Nanobody mutants against an ANTAR domain-containing protein

The starting design was a 116-residue nanobody (VHH) that could not be placed with confidence on its target, an ANTAR domain-containing protein from Actinomycetota. All structures and changes in binding came from prediction, not experiment.

Target sequence: MANPGRLQRQALTAVERSIEALGRGDPVSARMAIATALDRDQTGIYVGMADAVDLAAGMLEREEPVSDEAWSHLADAVGPGPLQALVEAVRH

Starting design: EVQLVESGGGQVETGGSLRLSCQASGSTLSKYTMAWFRQRPGKEREFVATILRYGGLTTYGSSVKGRFTISRDNAKSTVYLQMNSLKPEDTAVYYCYAQRNGRPSWGQGTQVTVSS

Folding the sequences together gives this model.
């Protein structure tokens, strides 16, 4: 059985991949990665992020750029720290 | 501030079904991303299901996919978890979870016990 700390670390990796997928305009990969993150999330900290990812992915599916509001929702959902820095880096 | 109260837990035999309810008060449910988590005996809390605020899409933990269904009724301020084909390993305390603007809210939990 997987170590609980290992599962949460896997959730973080999946979150990073979801953010990167949004940055490259890939809504399918972004949604798949966030689903993986939630499956491994033992604390609930990524639940709000899933909502923000779905909003952004929907824009990309409609062939629209991710709006500044959607990027800001994602940045807020992940909170201050390395994930927020990643969000800012990919939103350029 | 939203307050969450779970109900519908209890004892059921393997293969049976239960429907959990989570009643929200103090705020409008439609503004929240809603989820269920559970804590099995001797285990860390784990993700069960979420229903996203935008678009109403649902996501499930791998151990329950295909057997559990999350839904919401915003007019009744209620989130449901329909649990079918229950197994003894589904025995756990089930927690309703709501999040808005980075602030989590947890219910007190409801016990589900699945006997063989």

Numbering runs sequentially along each chain, and residues belong to the nanobody unless assigned to the target. Each mutant was made from, and compared with, the best design so far, called the incumbent.

(1) Arg53Glu, in CDR2, scored below the starting design and was dropped. It reversed a charge, but neither design had a reliable pose, so no contact could explain the decline.

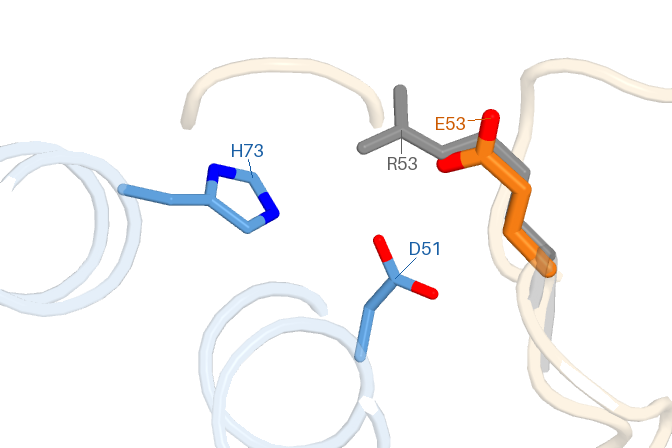
Arg53Glu near target Asp51 and His73, with the old side chain gray, the new one orange and target residues blue. Throughout, dashed lines are the polar contacts of just the one model drawn; some don't hold up in repeat predictions, and the text doesn't count them.

(2) Leu52Ile in CDR2 with Gln99Phe in CDR3 was inferior by the score and was discarded. An added aromatic ring and a differently branched aliphatic side chain left the placement unresolved, giving no structural explanation.

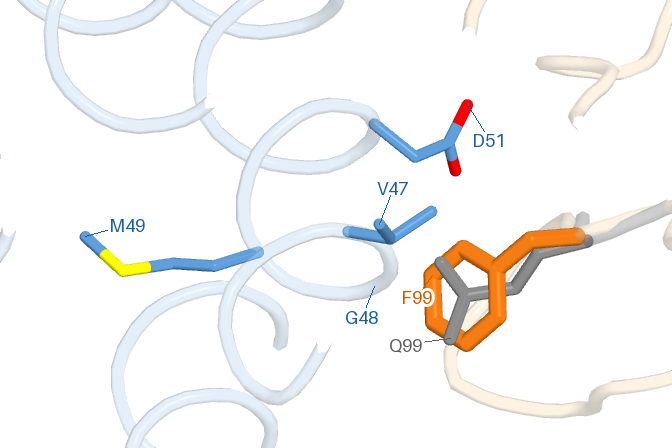
Gln99Phe near target Val47, Gly48, Met49 and Asp51, with the old binder laid onto the new pose.

(3) Thr33Gln in CDR1 with Leu52Ser in CDR2 outperformed the starting design by a wide margin in silico and became the incumbent. A defined pose emerged, with Gln33 against target Asp51 and Ser52 touching and hydrogen-bonding to target Asp54. A small hydroxyl side chain plausibly suited this acidic helix better than leucine, although neither mutation was tested alone.

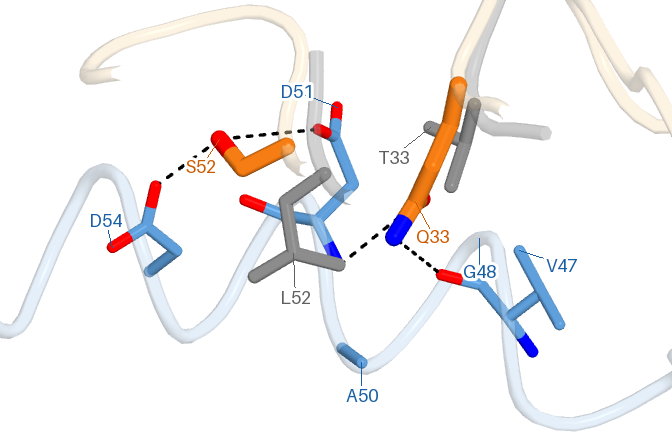
Thr33Gln and Leu52Ser near target Val47, Asp51 and Asp54.

(4) Tyr54Phe with Leu57Ser, both in CDR2, was strongly disfavored by the calculation. The ring at 54 stayed on target Asp51 but moved from target Leu55 to target His73. Ser57 hydrogen-bonded to target Asp54, where leucine had rested on that residue and target Arg31. Framework residues Phe37 and Phe47 lost their contacts with target Asp41, and Ser52 its packing on target Asp54, suggesting a wider shift.

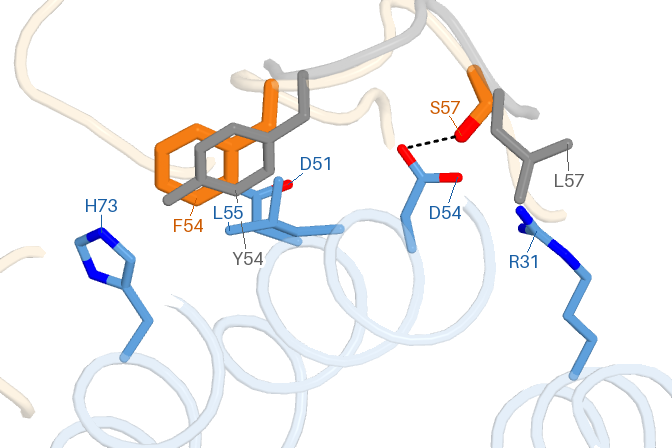
Tyr54Phe and Leu57Ser near target Arg31, Asp51, Asp54, Leu55 and His73.

(5) Leu57Ser alone scored far below the incumbent. Ser57 left target Arg31 and hydrogen-bonded to target Asp54, while Ser52 lost its own bond to that aspartate. Gln99 gained a bond to the backbone of target Gly48, but Phe37 and Phe47 again parted from target Asp41. In this background, the losses apparently outweighed the new bonds.

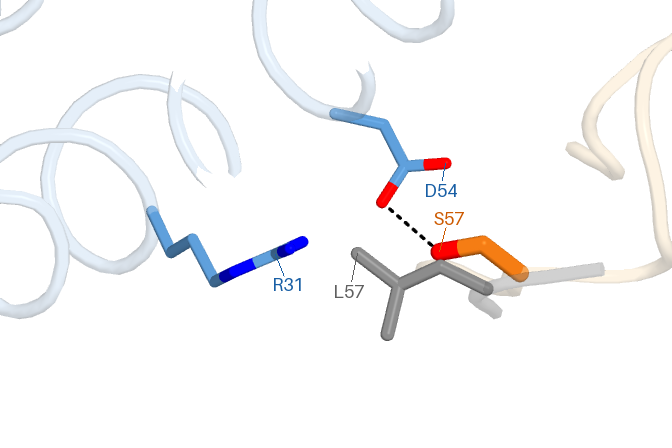
Leu57Ser beside target Arg31 and Asp54.

(6) Tyr54Phe alone was predicted to be highly deleterious. Tyrosine had lain against target Asp51 and Leu55, and without its hydroxyl the pose became uncertain. That group may suit the partly polar site, although no hydrogen bond from it had been identified.

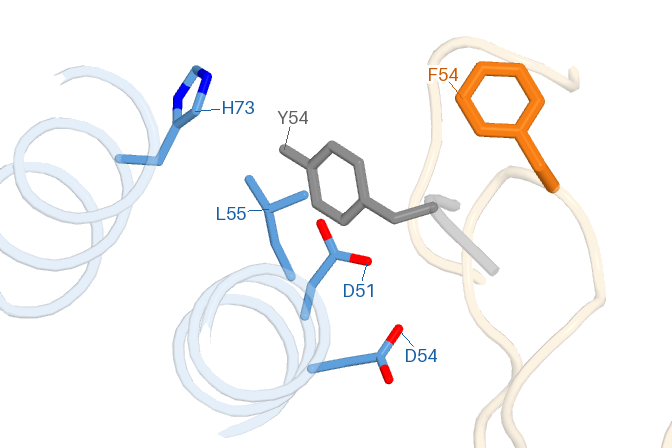
Tyr54Phe near target Asp51, Asp54, Leu55 and His73, with the mutant laid onto the earlier design's pose.

(7) Gln33Ser in CDR1 with Gly55Ala in CDR2 was superior by the score and replaced the incumbent. Whereas glutamine had only leaned on target Asp51, serine hydrogen-bonded to it and touched target Val47. Gly55 had grazed target Asp54, and Ala55 bonded to it through the main chain. Either gain may have offset the loss of Arg53's packing and backbone bond with target Asp51.

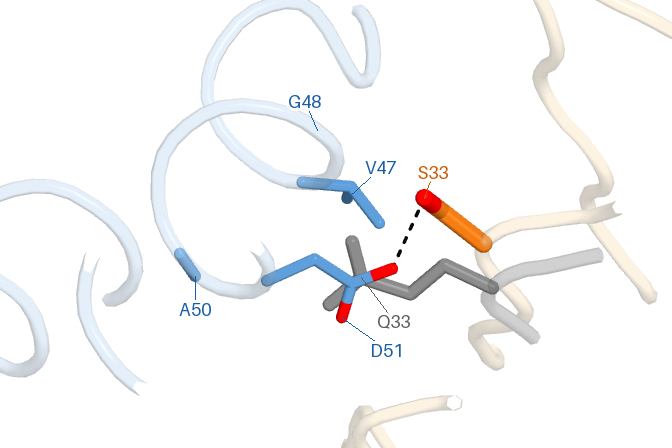
Gln33Ser near target Val47, Gly48, Ala50 and Asp51.

(8) Ala35Trp in CDR1 with Ala55His in CDR2 underperformed severely in silico. Ala35 had sat against target Val47, and the backbone of Ala55 had bonded to target Asp54. With both enlarged, no dependable pose remained, possibly because of crowding at one or both sites.

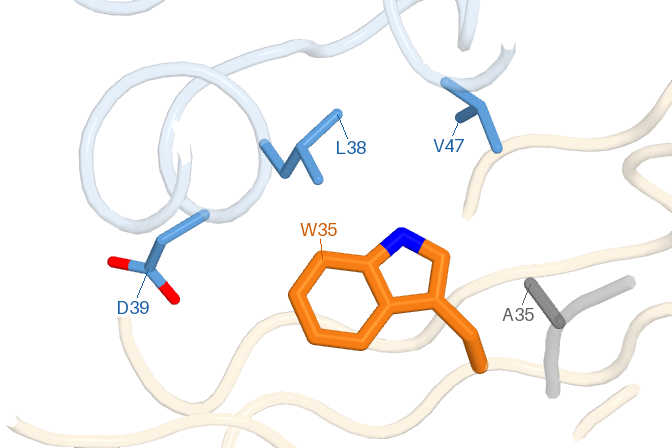
Ala35Trp near target Leu38, Asp39 and Val47.

(9) Thr59Phe, in CDR2, was predicted to be neutral and was not retained. The ring kept threonine's contacts with target Ala35 and Leu38 and also reached target Ile34, while Arg53 regained its backbone bond to target Asp51. This hydrophobic patch seemed to accept extra bulk without rewarding it.

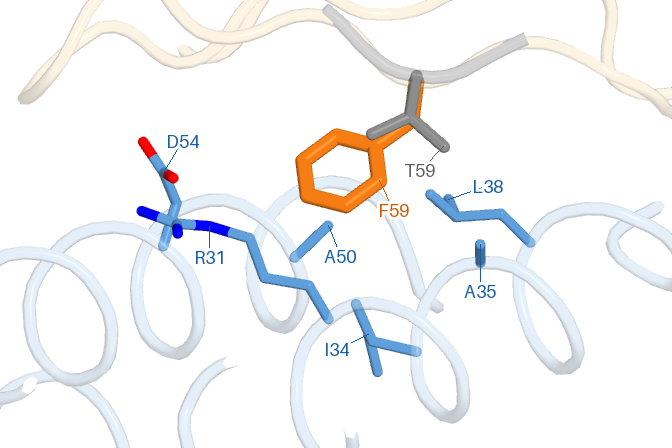
Thr59Phe near target Ile34, Ala35 and Leu38.

(10) Thr59Ile scored about level with the incumbent, which stayed. Isoleucine, also beta-branched, covered the same target Ala35 and Leu38, implying that threonine's hydroxyl was dispensable. Ser52 and the Arg53 backbone gained hydrogen bonds to target Asp51, and Arg53 settled against it, without net benefit.

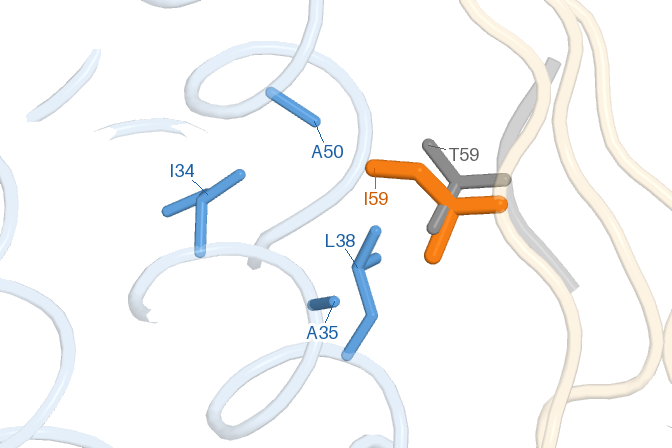
Thr59Ile near target Ile34, Ala35, Leu38 and Ala50.

(11) Ser33Leu in CDR1 with Thr59Asn in CDR2 was far inferior by the score. The nanobody no longer had a credible placement. Leucine could not reproduce serine's hydrogen bond to target Asp51, and asparagine put a polar amide where threonine had met target Ala35 and Leu38. Either mismatch could have been responsible.

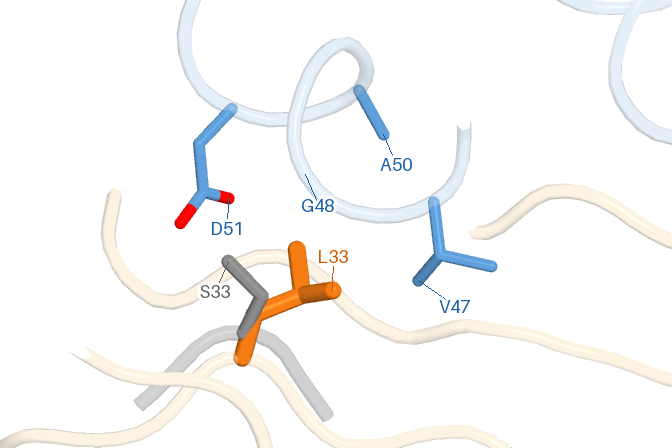
Ser33Leu near target Val47, Gly48, Ala50 and Asp51.

(12) Ser33Asn in CDR1 with Ala55Gly in CDR2 was heavily disfavored by the calculation. Asn33 touched target Asp51 but lacked serine's hydrogen bond to it and the contact with target Val47. Gly55 merely brushed target Asp54, losing the backbone bond. Both interactions with the aspartates thus reverted to their state before mutant 7, a plausible cause of the decline.

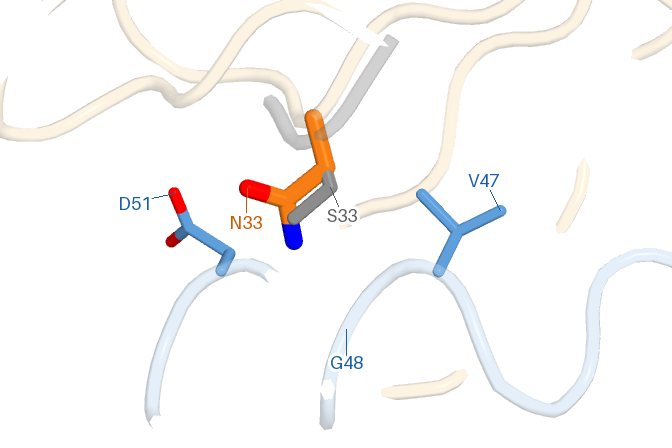
Ser33Asn near target Val47, Gly48 and Asp51.

(13) Ser33Lys in CDR1 with Thr50Leu in CDR2 scored well below the incumbent, by a large margin. Ser33 had engaged target Val47 and Asp51, and Thr50 had lightly touched target Leu38 and Val47, but the mutant had no settled pose. The larger side chains may not have fitted, despite lysine's charge complementing the aspartate.

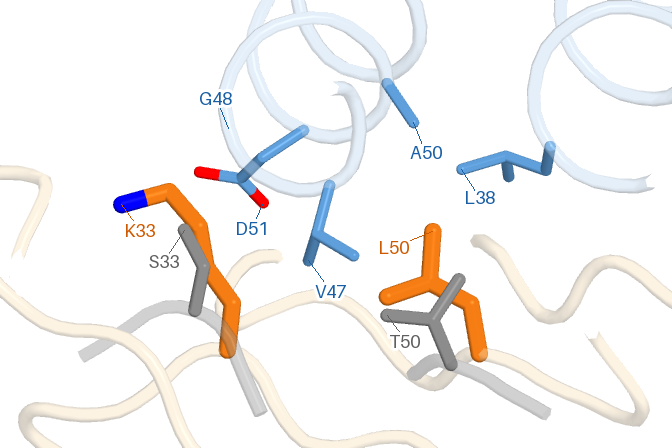
Ser33Lys and Thr50Leu near target Leu38, Val47 and Asp51.

(14) Tyr97Asp, in CDR3, was predicted to be strongly deleterious. Tyrosine had covered target Gly44 and Val47 and hydrogen-bonded to the backbone of that loop glycine. With aspartate the pose became unreliable, probably because a short, charged side chain could supply neither the reach nor the nonpolar surface.

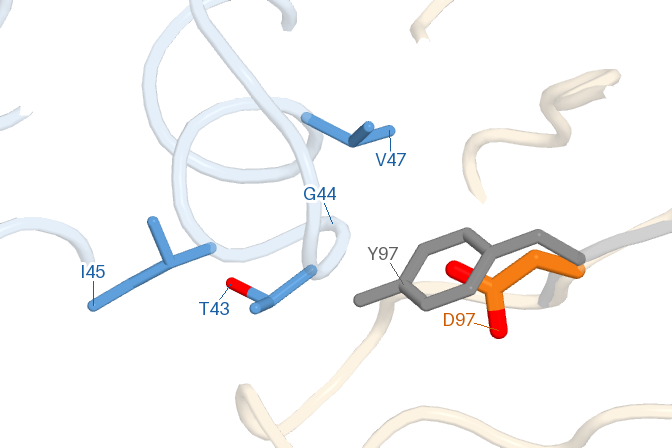
Tyr97Asp near target Thr43, Gly44, Ile45 and Val47, with the mutant laid onto the earlier design's pose.

(15) Leu57Ser, now on the CDR2 carrying Ala55 and alongside Ser33, was favored by the calculation and became the incumbent. Serine again exchanged packing on target Arg31 and Asp54 for a hydrogen bond to the aspartate. Ala55 lost its backbone bond there, but unlike in mutant 5, the Ser52 bond and the framework contacts with target Asp41 survived. The changes at 33 and 55 may have let the interface accommodate the serine.

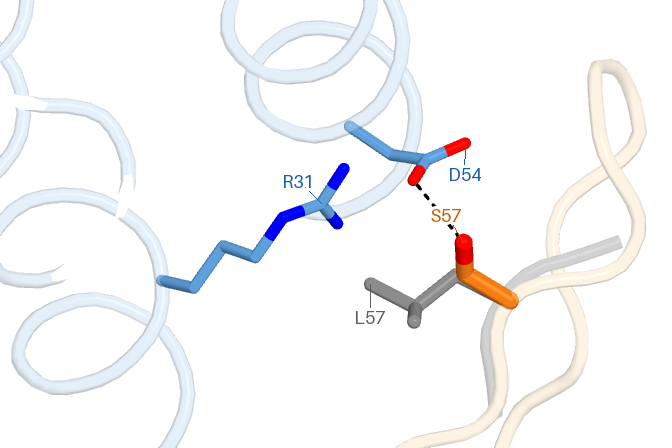
Leu57Ser next to target Arg31 and Asp54.

(16) Ser33Thr in CDR1 with Tyr54Lys in CDR2 greatly underperformed the incumbent in silico. Thr33 touched target Val47 and Asp51 without serine's hydrogen bond, and Lys54 found no lasting contact to replace the ring on target Asp51 and Leu55. Gln99 bonded to the backbones of target Gly44 and Gly48, but Phe37 and Phe47 left target Asp41, and Ser52 lost its packing on target Asp54. The nanobody appeared to have shifted.

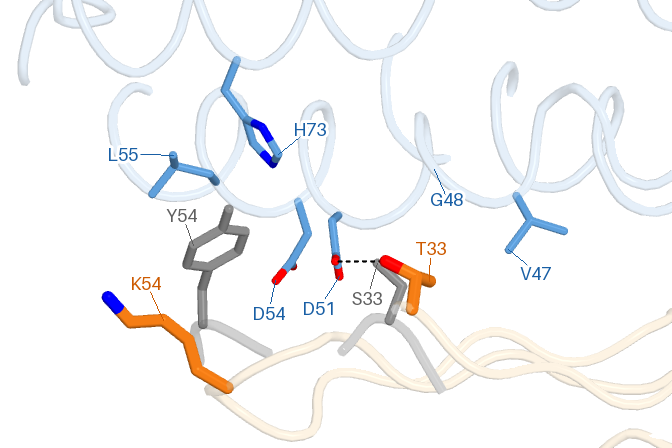
Ser33Thr and Tyr54Lys near target Val47, Asp51, Asp54 and Leu55.

(17) Ser33Gly in CDR1 with Tyr54Arg in CDR2 was greatly inferior by the score. The mutations removed the hydroxyl that bonded to target Asp51 and the ring that rested on target Asp51 and Leu55, leaving no trustworthy pose. Positive charge again seemed unable to make up for such losses.

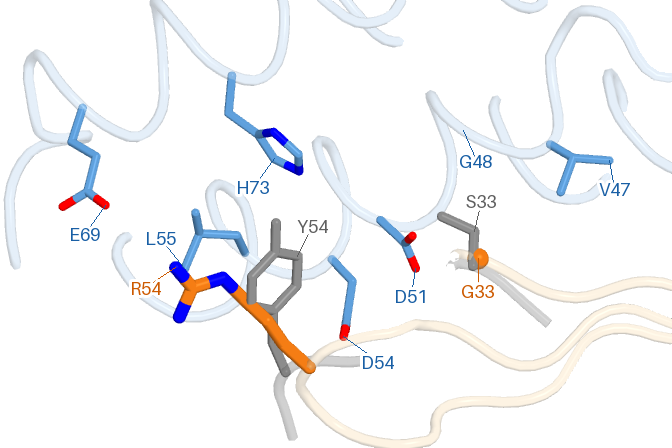
Ser33Gly and Tyr54Arg near target Asp51, Asp54, Leu55 and Glu69.

(18) Ser52Asn in CDR2 with Gln99Ala in CDR3 scored below the incumbent. Asn52 kept serine's contacts with target Asp54 and added hydrogen bonds to the side chain and backbone of target Asp51. Ala99 lost only glutamine's faint touch on target Gly48. These contacts did not explain the decline.

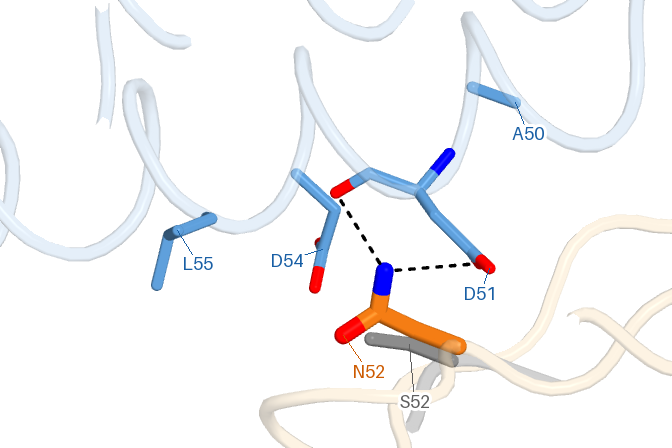
Ser52Asn near target Ala50, Asp51, Asp54 and Leu55.

Mutant 15 was the best design overall. It differed from the start by Thr33Ser, Leu52Ser, Gly55Ala and Leu57Ser, scored far above it, and had a confidently predicted interface.

Final design: EVQLVESGGGQVETGGSLRLSCQASGSTLSKYSMAWFRQRPGKEREFVATISRYAGSTTYGSSVKGRFTISRDNAKSTVYLQMNSLKPEDTAVYYCYAQRNGRPSWGQGTQVTVSS

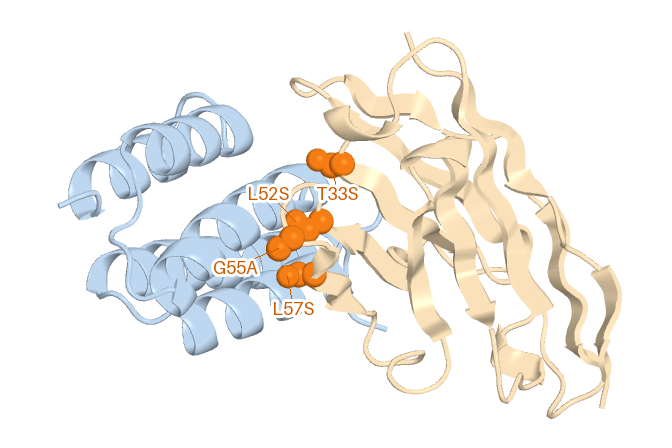
The final complex, with the target pale blue, the binder pale orange and side chains that differ from the start as orange spheres.

The predictions favored small hydroxyl side chains facing the target's helical aspartates: Ser33 at target Asp51, and Ser52 and Ser57 at target Asp54. Ser57 helped only once Ser33 and Ala55 were present. Arg53 added a salt bridge to target Asp51. Tyrosine was preferred at 54, against target Asp51 and Leu55, and at 97, against target Gly44 and Val47. Small Ala35 also met target Val47, while position 59 accepted threonine, isoleucine or phenylalanine on target Ala35 and Leu38.

The framework completed the modelled interface. Phe37 lay on target Asp41, Gly44 and Val47, and Phe47 touched target Leu38 and paired backbones with target Asp41. Glu44, Trp106 and Ser62 met target Gln42, Thr43 and Asp39, respectively.

The calculations argued against replacing either tyrosine, placing an acid at 53, or loosening the framework from target Asp41. Replacing Ser33 and adding bulk at 35, 50 or 55 were also disfavored, although these were tested only in pairs. Extra hydrogen bonds or positive charge did not by themselves ensure better predicted binding.